Tuning a two-helix minibinder against a bacterial DNA-binding protein

One arginine stood out on the target: in the starting model, the binder paired with its charge, packed against it and reached its backbone with a hydrogen bond. It belonged to a DNA-binding protein from Candidatus Desantisbacteria, possibly a single domain of it. The binder was a 73-residue minibinder, two helices joined by a loop.

The target sequence was: MNRKDIVKRIIDLGLTRNKAKLAVESVLRIINEALSKGGKVKIAGFGTFYVKNKSARQGMNPKTGEKIQIPAKKYAAFKASPELRKKINK

The starting binder was: DEEEEEIRGIIAELRKGQRKLKAFVRKQVEEVVKDYPEDDPDAREIRQNARNQRKGIDVFFDEIIEIFEEALQ

Predicted complex (target, then binder):
């Protein structure tokens, strides 16, 4: 049994383009929901989505010397698993 | 044939999802970093993390899509 046979068997079990679309959209929704609650999403073999915080501070425009107030920020961050890092860096 | 058309449709939806995820990452990072000055170390870190996210998304989707593409050979 090769990959072609496996894919055809998966389609026979009911995988459709509409289900593929729903699966991708559901992953996005689930990640967003978890992060909005301050949680983490760990995907084995891939990585972890989490919320990272940066404190408010004063910065400076390097070209003008103007002081700038940088507000506190939360942002979605990602940490790749060791497995994914190997694939990215080959 | 009908199975090959469905496989091509699945690949197309996976590519759409890949583009949407990368666009979301770009939009989010732009909103976050716009309050930072040019060359700011925190902004640089945030941008680098977003680049890593997009690279990871590409690897993830390319590996899955390759499985379906091989079934069309």
């Amino acid at each position: 049994m090769n990959r072609k046979d496996i894919v055809k068997r998966i389609i026979d079990l009911g995988l459709t383009r509409n289900k593929a679309k729903l699966a991708v959209e559901s992953v996005l929704r689930i990640i967003n929901e978890a992060l909005s609650k301050g949680g983490k999403v760990k995907i084995a073999g891939f990585g972890t989505f989490y919320v990272k915080n940066k404190s408010a501070r004063q910065g400076m425009n390097p070209k003008t010397g103007e002081k700038i107030q940088i507000p506190a920020k939360k942002y979605a961050a990602f940490k790749a698993s060791p497995e994914l890092r190997k694939k990215i860096n080959k | 044939d009908e199975e090959e058309e469905e496989i091509r449709g699945i690949i197309a939806e996976l590519r759409k999802g890949q583009r949407k995820l990368k666009a979301f990452v770009r939009k989010q990072v732009e909103e976050v970093v716009k309050d930072y000055p040019e060359d700011d170390p925190d902004a640089r870190e945030i941008r680098q993390n977003a680049r890593n996210q997009r690279k990871g998304i590409d690897v993830f989707f390319d590996e899955i899509i390759e499985i379906f593409e091989e079934a069309l050979q």

That arginine was R17, and from there the site ran across the target's helices and strands, mixing basic residues with hydrophobic ones. Every structure and every effect on binding described here was computed, and none was measured. Each variant was built on the current lead, initially the starting design, and compared with it. Mutations always refer to the binder.

The first variant combined D35N and D40E. The binder's D35, in its first helix, had packed against target P71 and formed a salt bridge with K73, while D40, in the loop, had paired with target R57. Given these mutations, the variant was expected to fall far short of the current lead in binding. No reliable bound structure emerged. Removing one charge or lengthening the other side chain may have upset the pairing, but the two effects could not be separated.

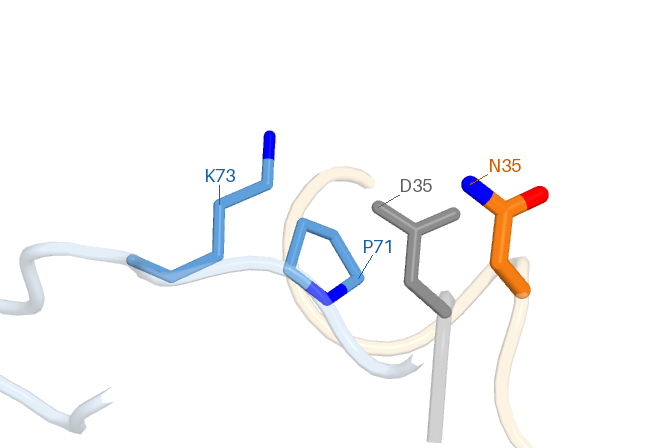
D35N beside target P71 and K73, with the old side chain gray, the new one orange and target residues blue. Dashes in these pictures mark polar contacts in a single prediction; the text follows the consensus of the predictions, so the two can differ.

Next came E45Q with N49P, both in the second helix. E45 had bridged to target K52 and K54, and N49 had touched target A77 and hydrogen-bonded to the backbone of F78. Binding-wise, this variant was predicted to be impaired. Neither new residue held a steady contact, and the binder's Q53 lost its hydrogen bond to the backbone of target A76. Glutamine lacks the charge and proline tends to distort a helix, so either could have been responsible.

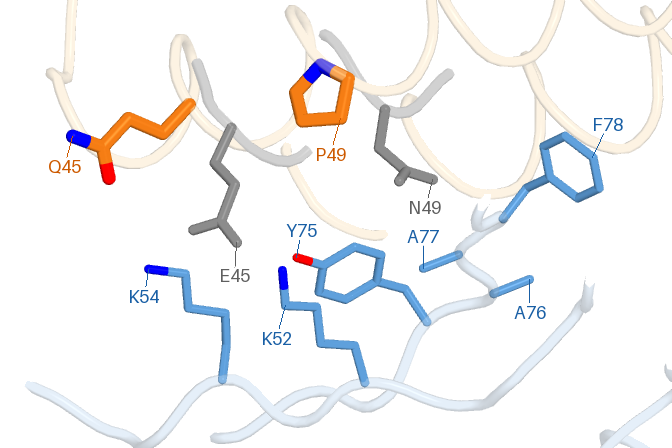
E45Q and N49P with target K52, K54, A77 and F78.

F60S shrank a second-helix phenylalanine that had rested against target F46. On the matter of F60S, predicted binding was essentially unaffected, and the current lead stayed. Serine still touched F46, although the binder's Q28 lost contact with target A76. The aromatic ring apparently added little here.

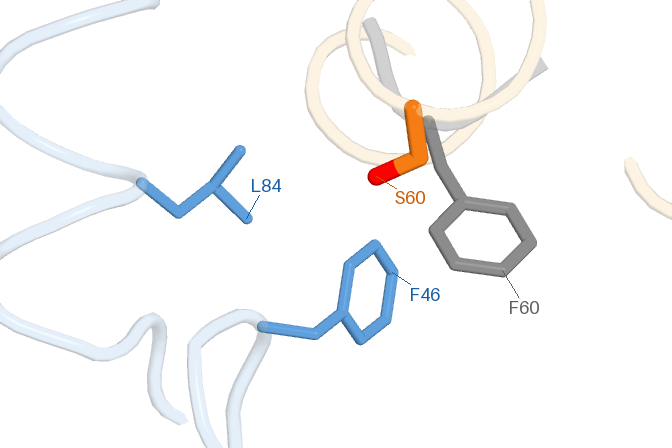
F60S near target F46 and L84.

N49Y replaced the asparagine that had touched target A77 and bonded to the backbone of F78. In terms of modelled binding, it was a step backward from the current lead. Tyrosine packed against target K52 and hydrogen-bonded to it, but the backbone bonds from binder positions 49 and 53 both disappeared. A compact amide probably suited this stretch of strand better than a large ring.

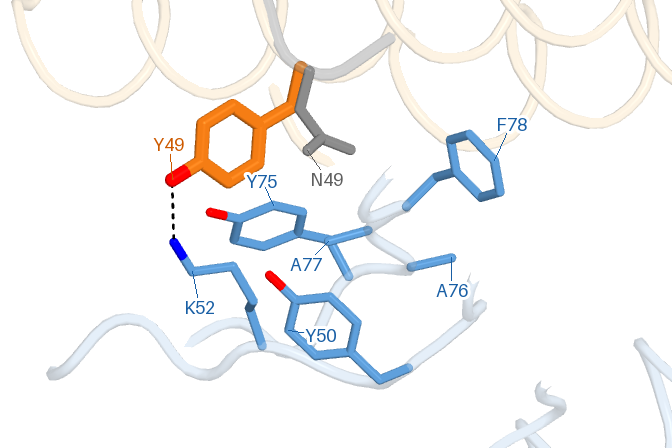
N49Y among target K52, A76, A77 and F78.

E13R reversed the charge of a first-helix glutamate that had lain against target R17 and K21. Under E13R, computed binding was worse, and the model could not place the binder with confidence. Although the glutamate had made no salt bridge, an arginine between two positive side chains would plausibly be repelled.

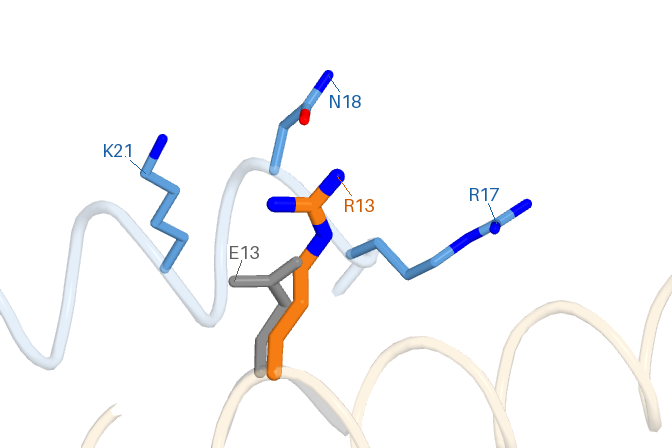
E13R beside target R17, N18 and K21.

E70A removed a glutamate near the end of the second helix that had formed a salt bridge with target R3. The variant's predicted binding paralleled that of the current lead, which was retained. Alanine still packed against R3. A charge pair at the rim of an interface, where water competes for both partners, can be worth little, and this may have been such a case.

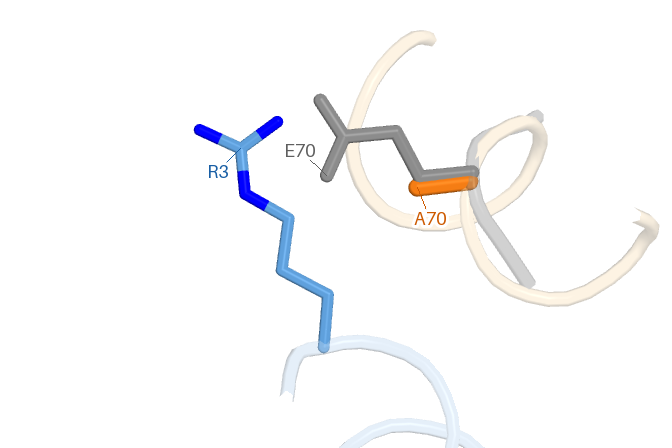
E70A next to target R3.

E45R and K55M were then tried together. E45 had paired with target K52 and K54, and K55, further along the second helix, had leaned on target I88. With both mutations, the variant was expected to bind less well than the current lead. It gave no dependable complex. Arginine facing two lysines was a natural suspect, consistent with the earlier variant that lacked this negative charge, but position 45 was never changed alone.

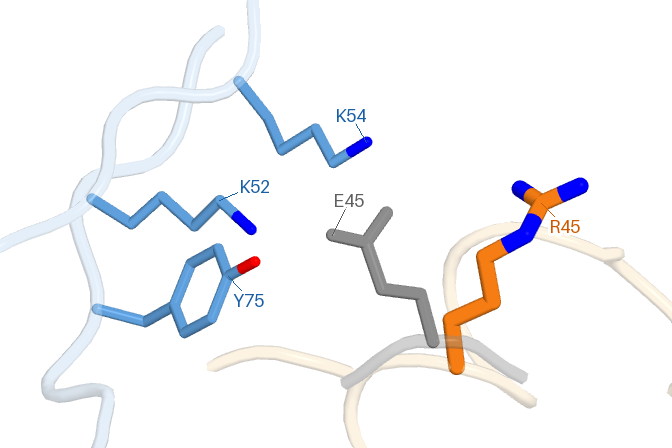
E45R with target K52, K54 and Y75.

D42T altered a second-helix aspartate that had formed salt bridges with both K54 and R57 of the target. Binding-wise, the variant was severely impaired in the prediction, and its position on the target became uncertain. This was a single mutation, so the loss belonged to position 42. Most likely, neutral threonine could not replace a carboxylate that held two positive groups at once.

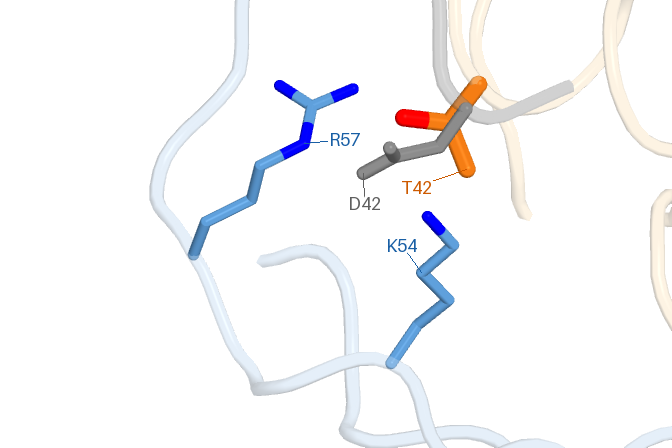
D42T facing target K54 and R57.

E3M and E38D changed two peripheral residues. E3, at the start of the first helix, had only grazed target K8 and I11, and E38, in the loop, had skimmed target P62. For this pair, modelled binding was about the same, and neither was kept. Methionine settled against K8 and I11, while aspartate remained marginal. Elsewhere, binder I10 and F24 gained packing and Q53 lost its backbone hydrogen bond, so small gains and losses may have cancelled.

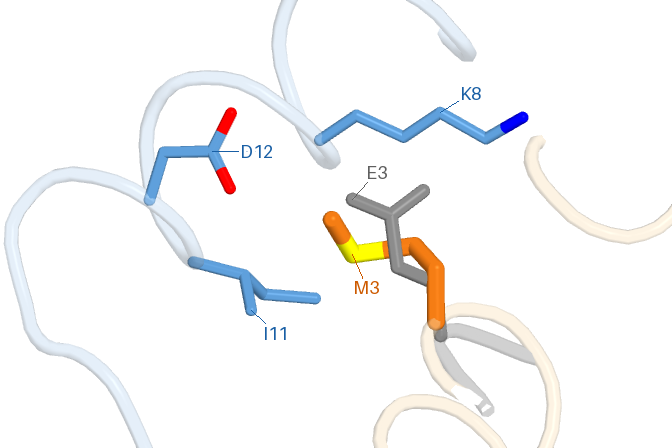
E3M near target K8, I11 and D12.

E38K put a positive charge at that same loop position, only just within reach of target P62. In terms of predicted binding, it was neither a gain nor a loss, and the current lead stood. Lysine was as loosely engaged as glutamate had been, which probably explained why a charge reversal was tolerated here.

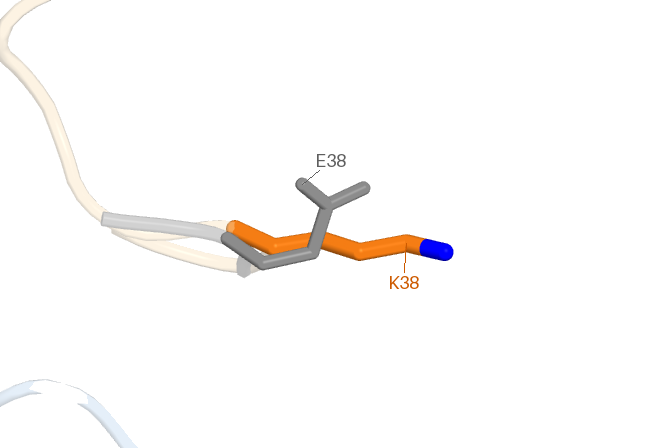
E38K, with no target residue close enough to be drawn.

G17L added a side chain to a first-helix glycine that had made only glancing contact with target V24. Under G17L, binding was predicted to be worse. Leucine did pack against V24, but binder E6 lost its packing on target T16, and binder K55 came away from target I88. The added bulk may have nudged the helices out of place, costing more than the new contact supplied.

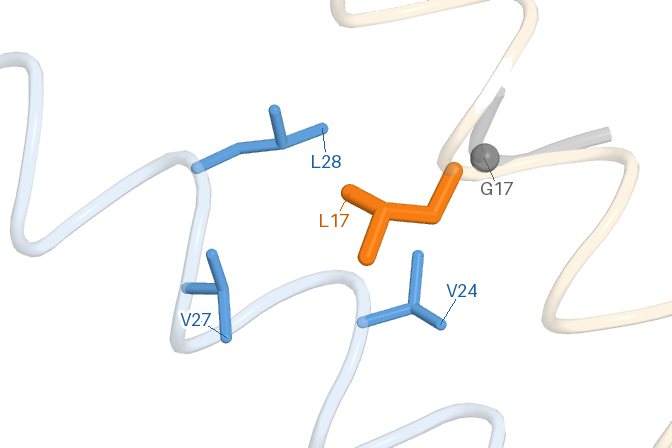
G17L beside target V24, V27 and L28.

D42I was paired with K55Y, replacing the aspartate that had bridged target K54 and R57 and the lysine that had touched target I88. This variant's computed binding greatly underperformed the current lead, with no trustworthy arrangement of the two chains. Since D42T alone had done similar damage, losing the aspartate could have been enough, and the tyrosine's effect remained unknown.

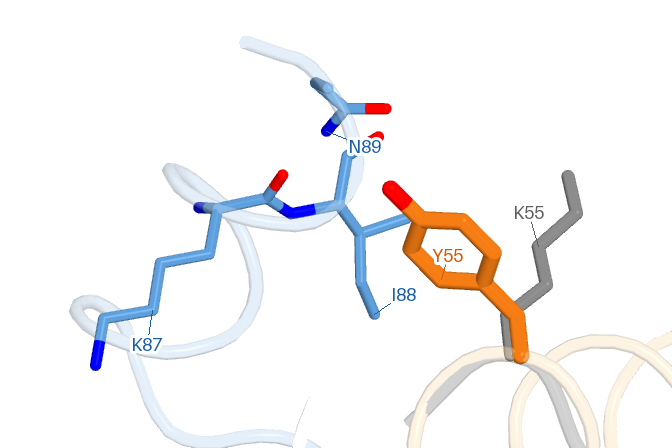
K55Y near target K87, I88 and N89, with the variant laid onto the earlier design's pose.

E63G stripped away a second-helix side chain that had packed against target K87 and formed a salt bridge with it. Given E63G, the variant was expected to roughly equal the current lead in binding, and it was not adopted. Glycine made no lasting contact. Like the pairing with target R3, this salt bridge appeared dispensable.

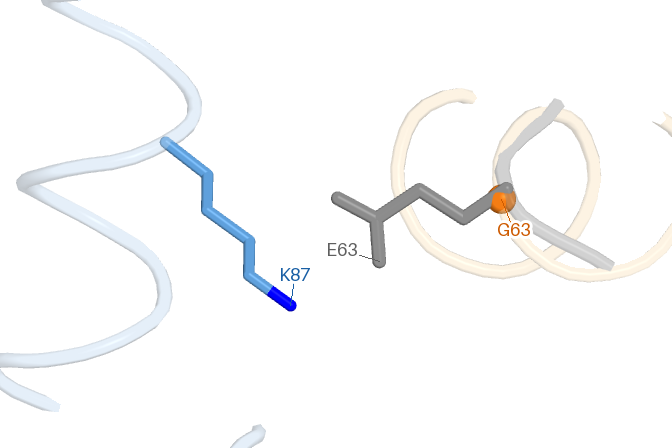
E63G next to target K87.

F24W and N52L changed one residue in each helix. F24 had packed against target N32, while the binder's N52 had made no consistent contact. Binding-wise, the variant was predicted to be greatly improved, and it became the current lead. Tryptophan reached target L28, N32 and A76, and hydrogen-bonded to N32. Leucine packed against target F78 and A80, and binder Q53 gained contact with target F49. Both mutations plausibly buried more hydrophobic surface, with the indole also supplying a hydrogen-bond donor that phenylalanine lacks, but their shares of the gain were not resolved.

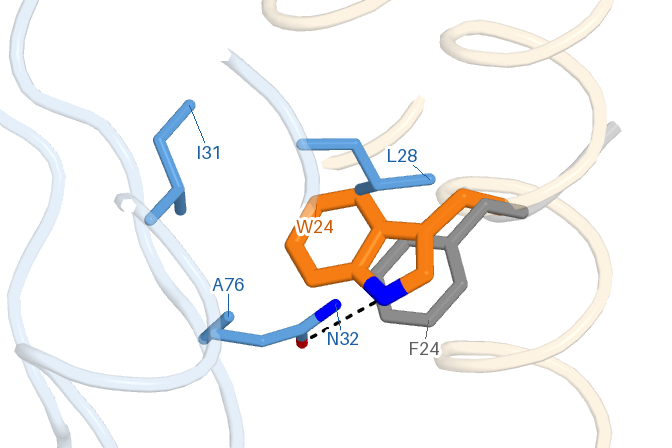
F24W among target L28, I31, N32 and A76.

On that background came Q28I and A71L. Q28, in the first helix, now packed against target A76 and hydrogen-bonded to its backbone, while A71, late in the second, sat against target K4 and V7. On the matter of this pair, predicted binding suffered badly. Isoleucine made no stable contact, and leucine scarcely reached V7. Binder W24 also lost its hydrogen bond to target N32, and binder E70 let go of target R3. Losing the glutamine's polar group or crowding the alanine's place could each have contributed.

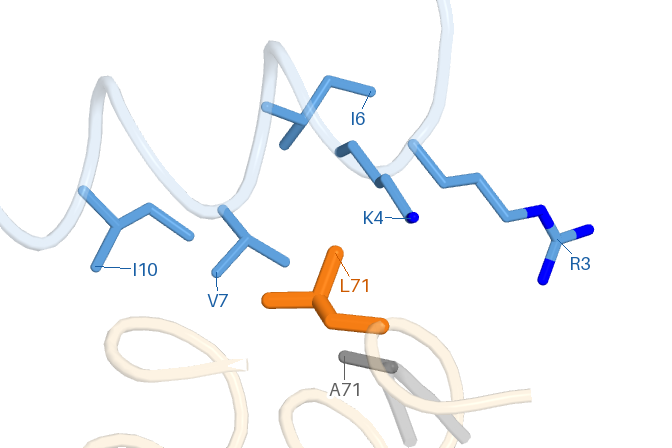
A71L near target R3, K4 and V7.

E6Q and V32E both lay in the first helix. E6 had touched target T16 and held R17 through a salt bridge and a backbone hydrogen bond, while V32 had packed against target K73 and Y75. In terms of expected binding, the pair was a large step backward from the current lead. The model found no convincing way to seat it. One mutation removed a charge partner and the other put a charge into a nonpolar contact, and either might have been costly.

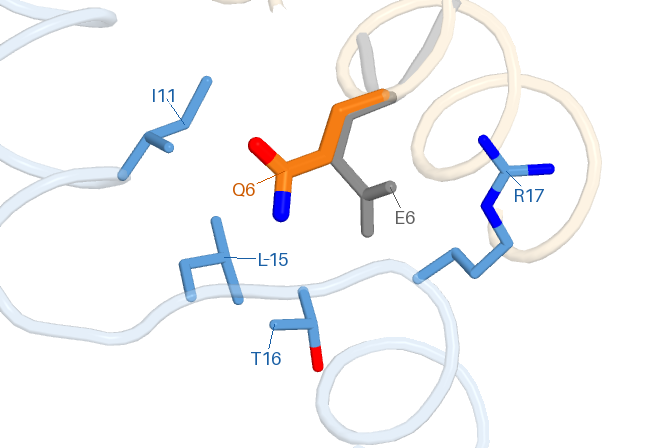
E6Q near target L15, T16 and R17, with the variant laid onto the earlier design's pose.

L21F enlarged a first-helix leucine that had packed against target L28. Under L21F, predicted binding was better, and the mutation joined W24 and L52 in the current lead. Phenylalanine kept the contact with L28 and extended to target I31 and F49. The ring seemed to fill hydrophobic space between the target's helix and strand that leucine had left open.

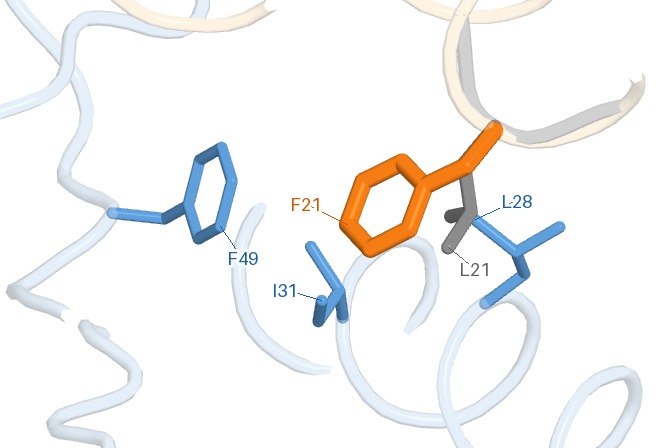
L21F with target L28, I31 and F49.

Q53A was then combined with F60S. Q53, in the second helix, had packed against target F49 and F78 and bonded to the backbone of A76, and F60 had rested on target F46. The variant's modelled binding outperformed the current lead, so both mutations were carried forward. Alanine kept contact with F78 and serine with F46. Binder W24 now reached target F49 and binder I57 reached target F46, although L52 lost target A80. The smaller side chains may have let their neighbors settle closer. F60S alone had been neutral, which hinted at Q53A, but that comparison was made on an earlier background.

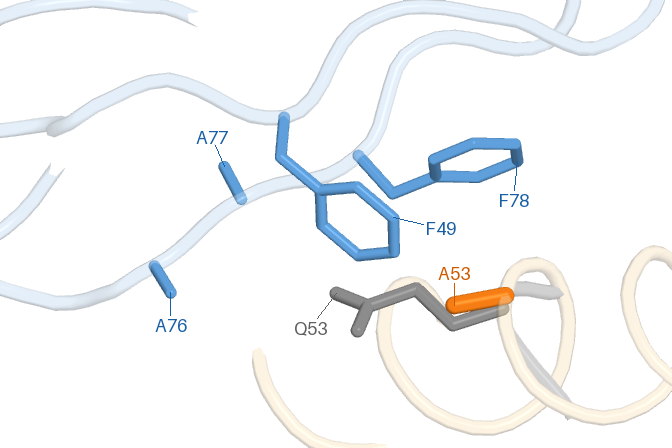
Q53A among target F49, A76, A77 and F78.

N49K and K55F both lay in the second helix. N49 had packed against target F78 and bonded to its backbone, and K55 had touched target I88. Given these mutations, the variant was expected to fall far short of the current lead in binding. No credible complex was obtained. Lysine would give up the asparagine's amide and bring a positive charge near target K52, but the phenylalanine could also have contributed, since position 55 was never tested alone.

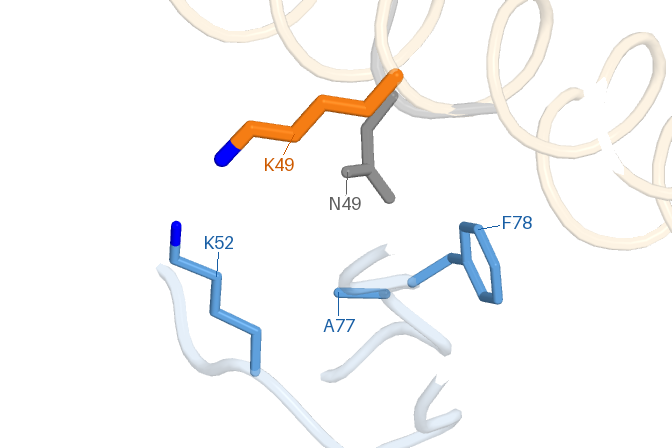
N49K near target K52, A77 and F78, with the variant laid onto the earlier design's pose.

The best design overall therefore carried L21F, F24W, N52L, Q53A and F60S. Its interface was modelled with confidence, and it was predicted to bind far better than the starting design.

Its sequence was: DEEEEEIRGIIAELRKGQRKFKAWVRKQVEEVVKDYPEDDPDAREIRQNARLARKGIDVSFDEIIEIFEEALQ

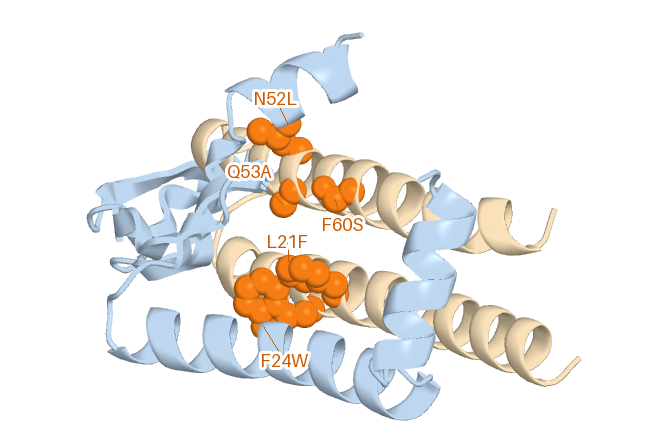
The final complex, with the target pale blue, the binder pale orange and side chains that differ from the start as orange spheres.

So what did this target want? The predictions favored a well-filled hydrophobic center, with binder F21 and W24 against target L28, I31 and F49, the tryptophan also bonding to N32, and binder L52 against target F78. Small residues at binder positions 53 and 60 suited that arrangement. Of these five mutations, only L21F produced a predicted gain when tested alone.

Around that center, the predictions favored acidic residues facing the target's basic patches, most clearly binder D42 at target K54 and R57, and also binder E13 beside target R17 and K21. Paired mutations suggested, less firmly, keeping binder E6, D35, D40 and E45, along with Q28, V32 and A71. Asparagine remained the preferred residue at binder position 49, bonded to the backbone of target F78, while positions 3, 38, 63 and 70 tolerated the changes tried.

What the predictions argued against was removing the charge at position 42, setting a positive side chain against the target's lysines and arginines, and adding bulk at positions 17 or 49, where a new contact came at the expense of existing ones.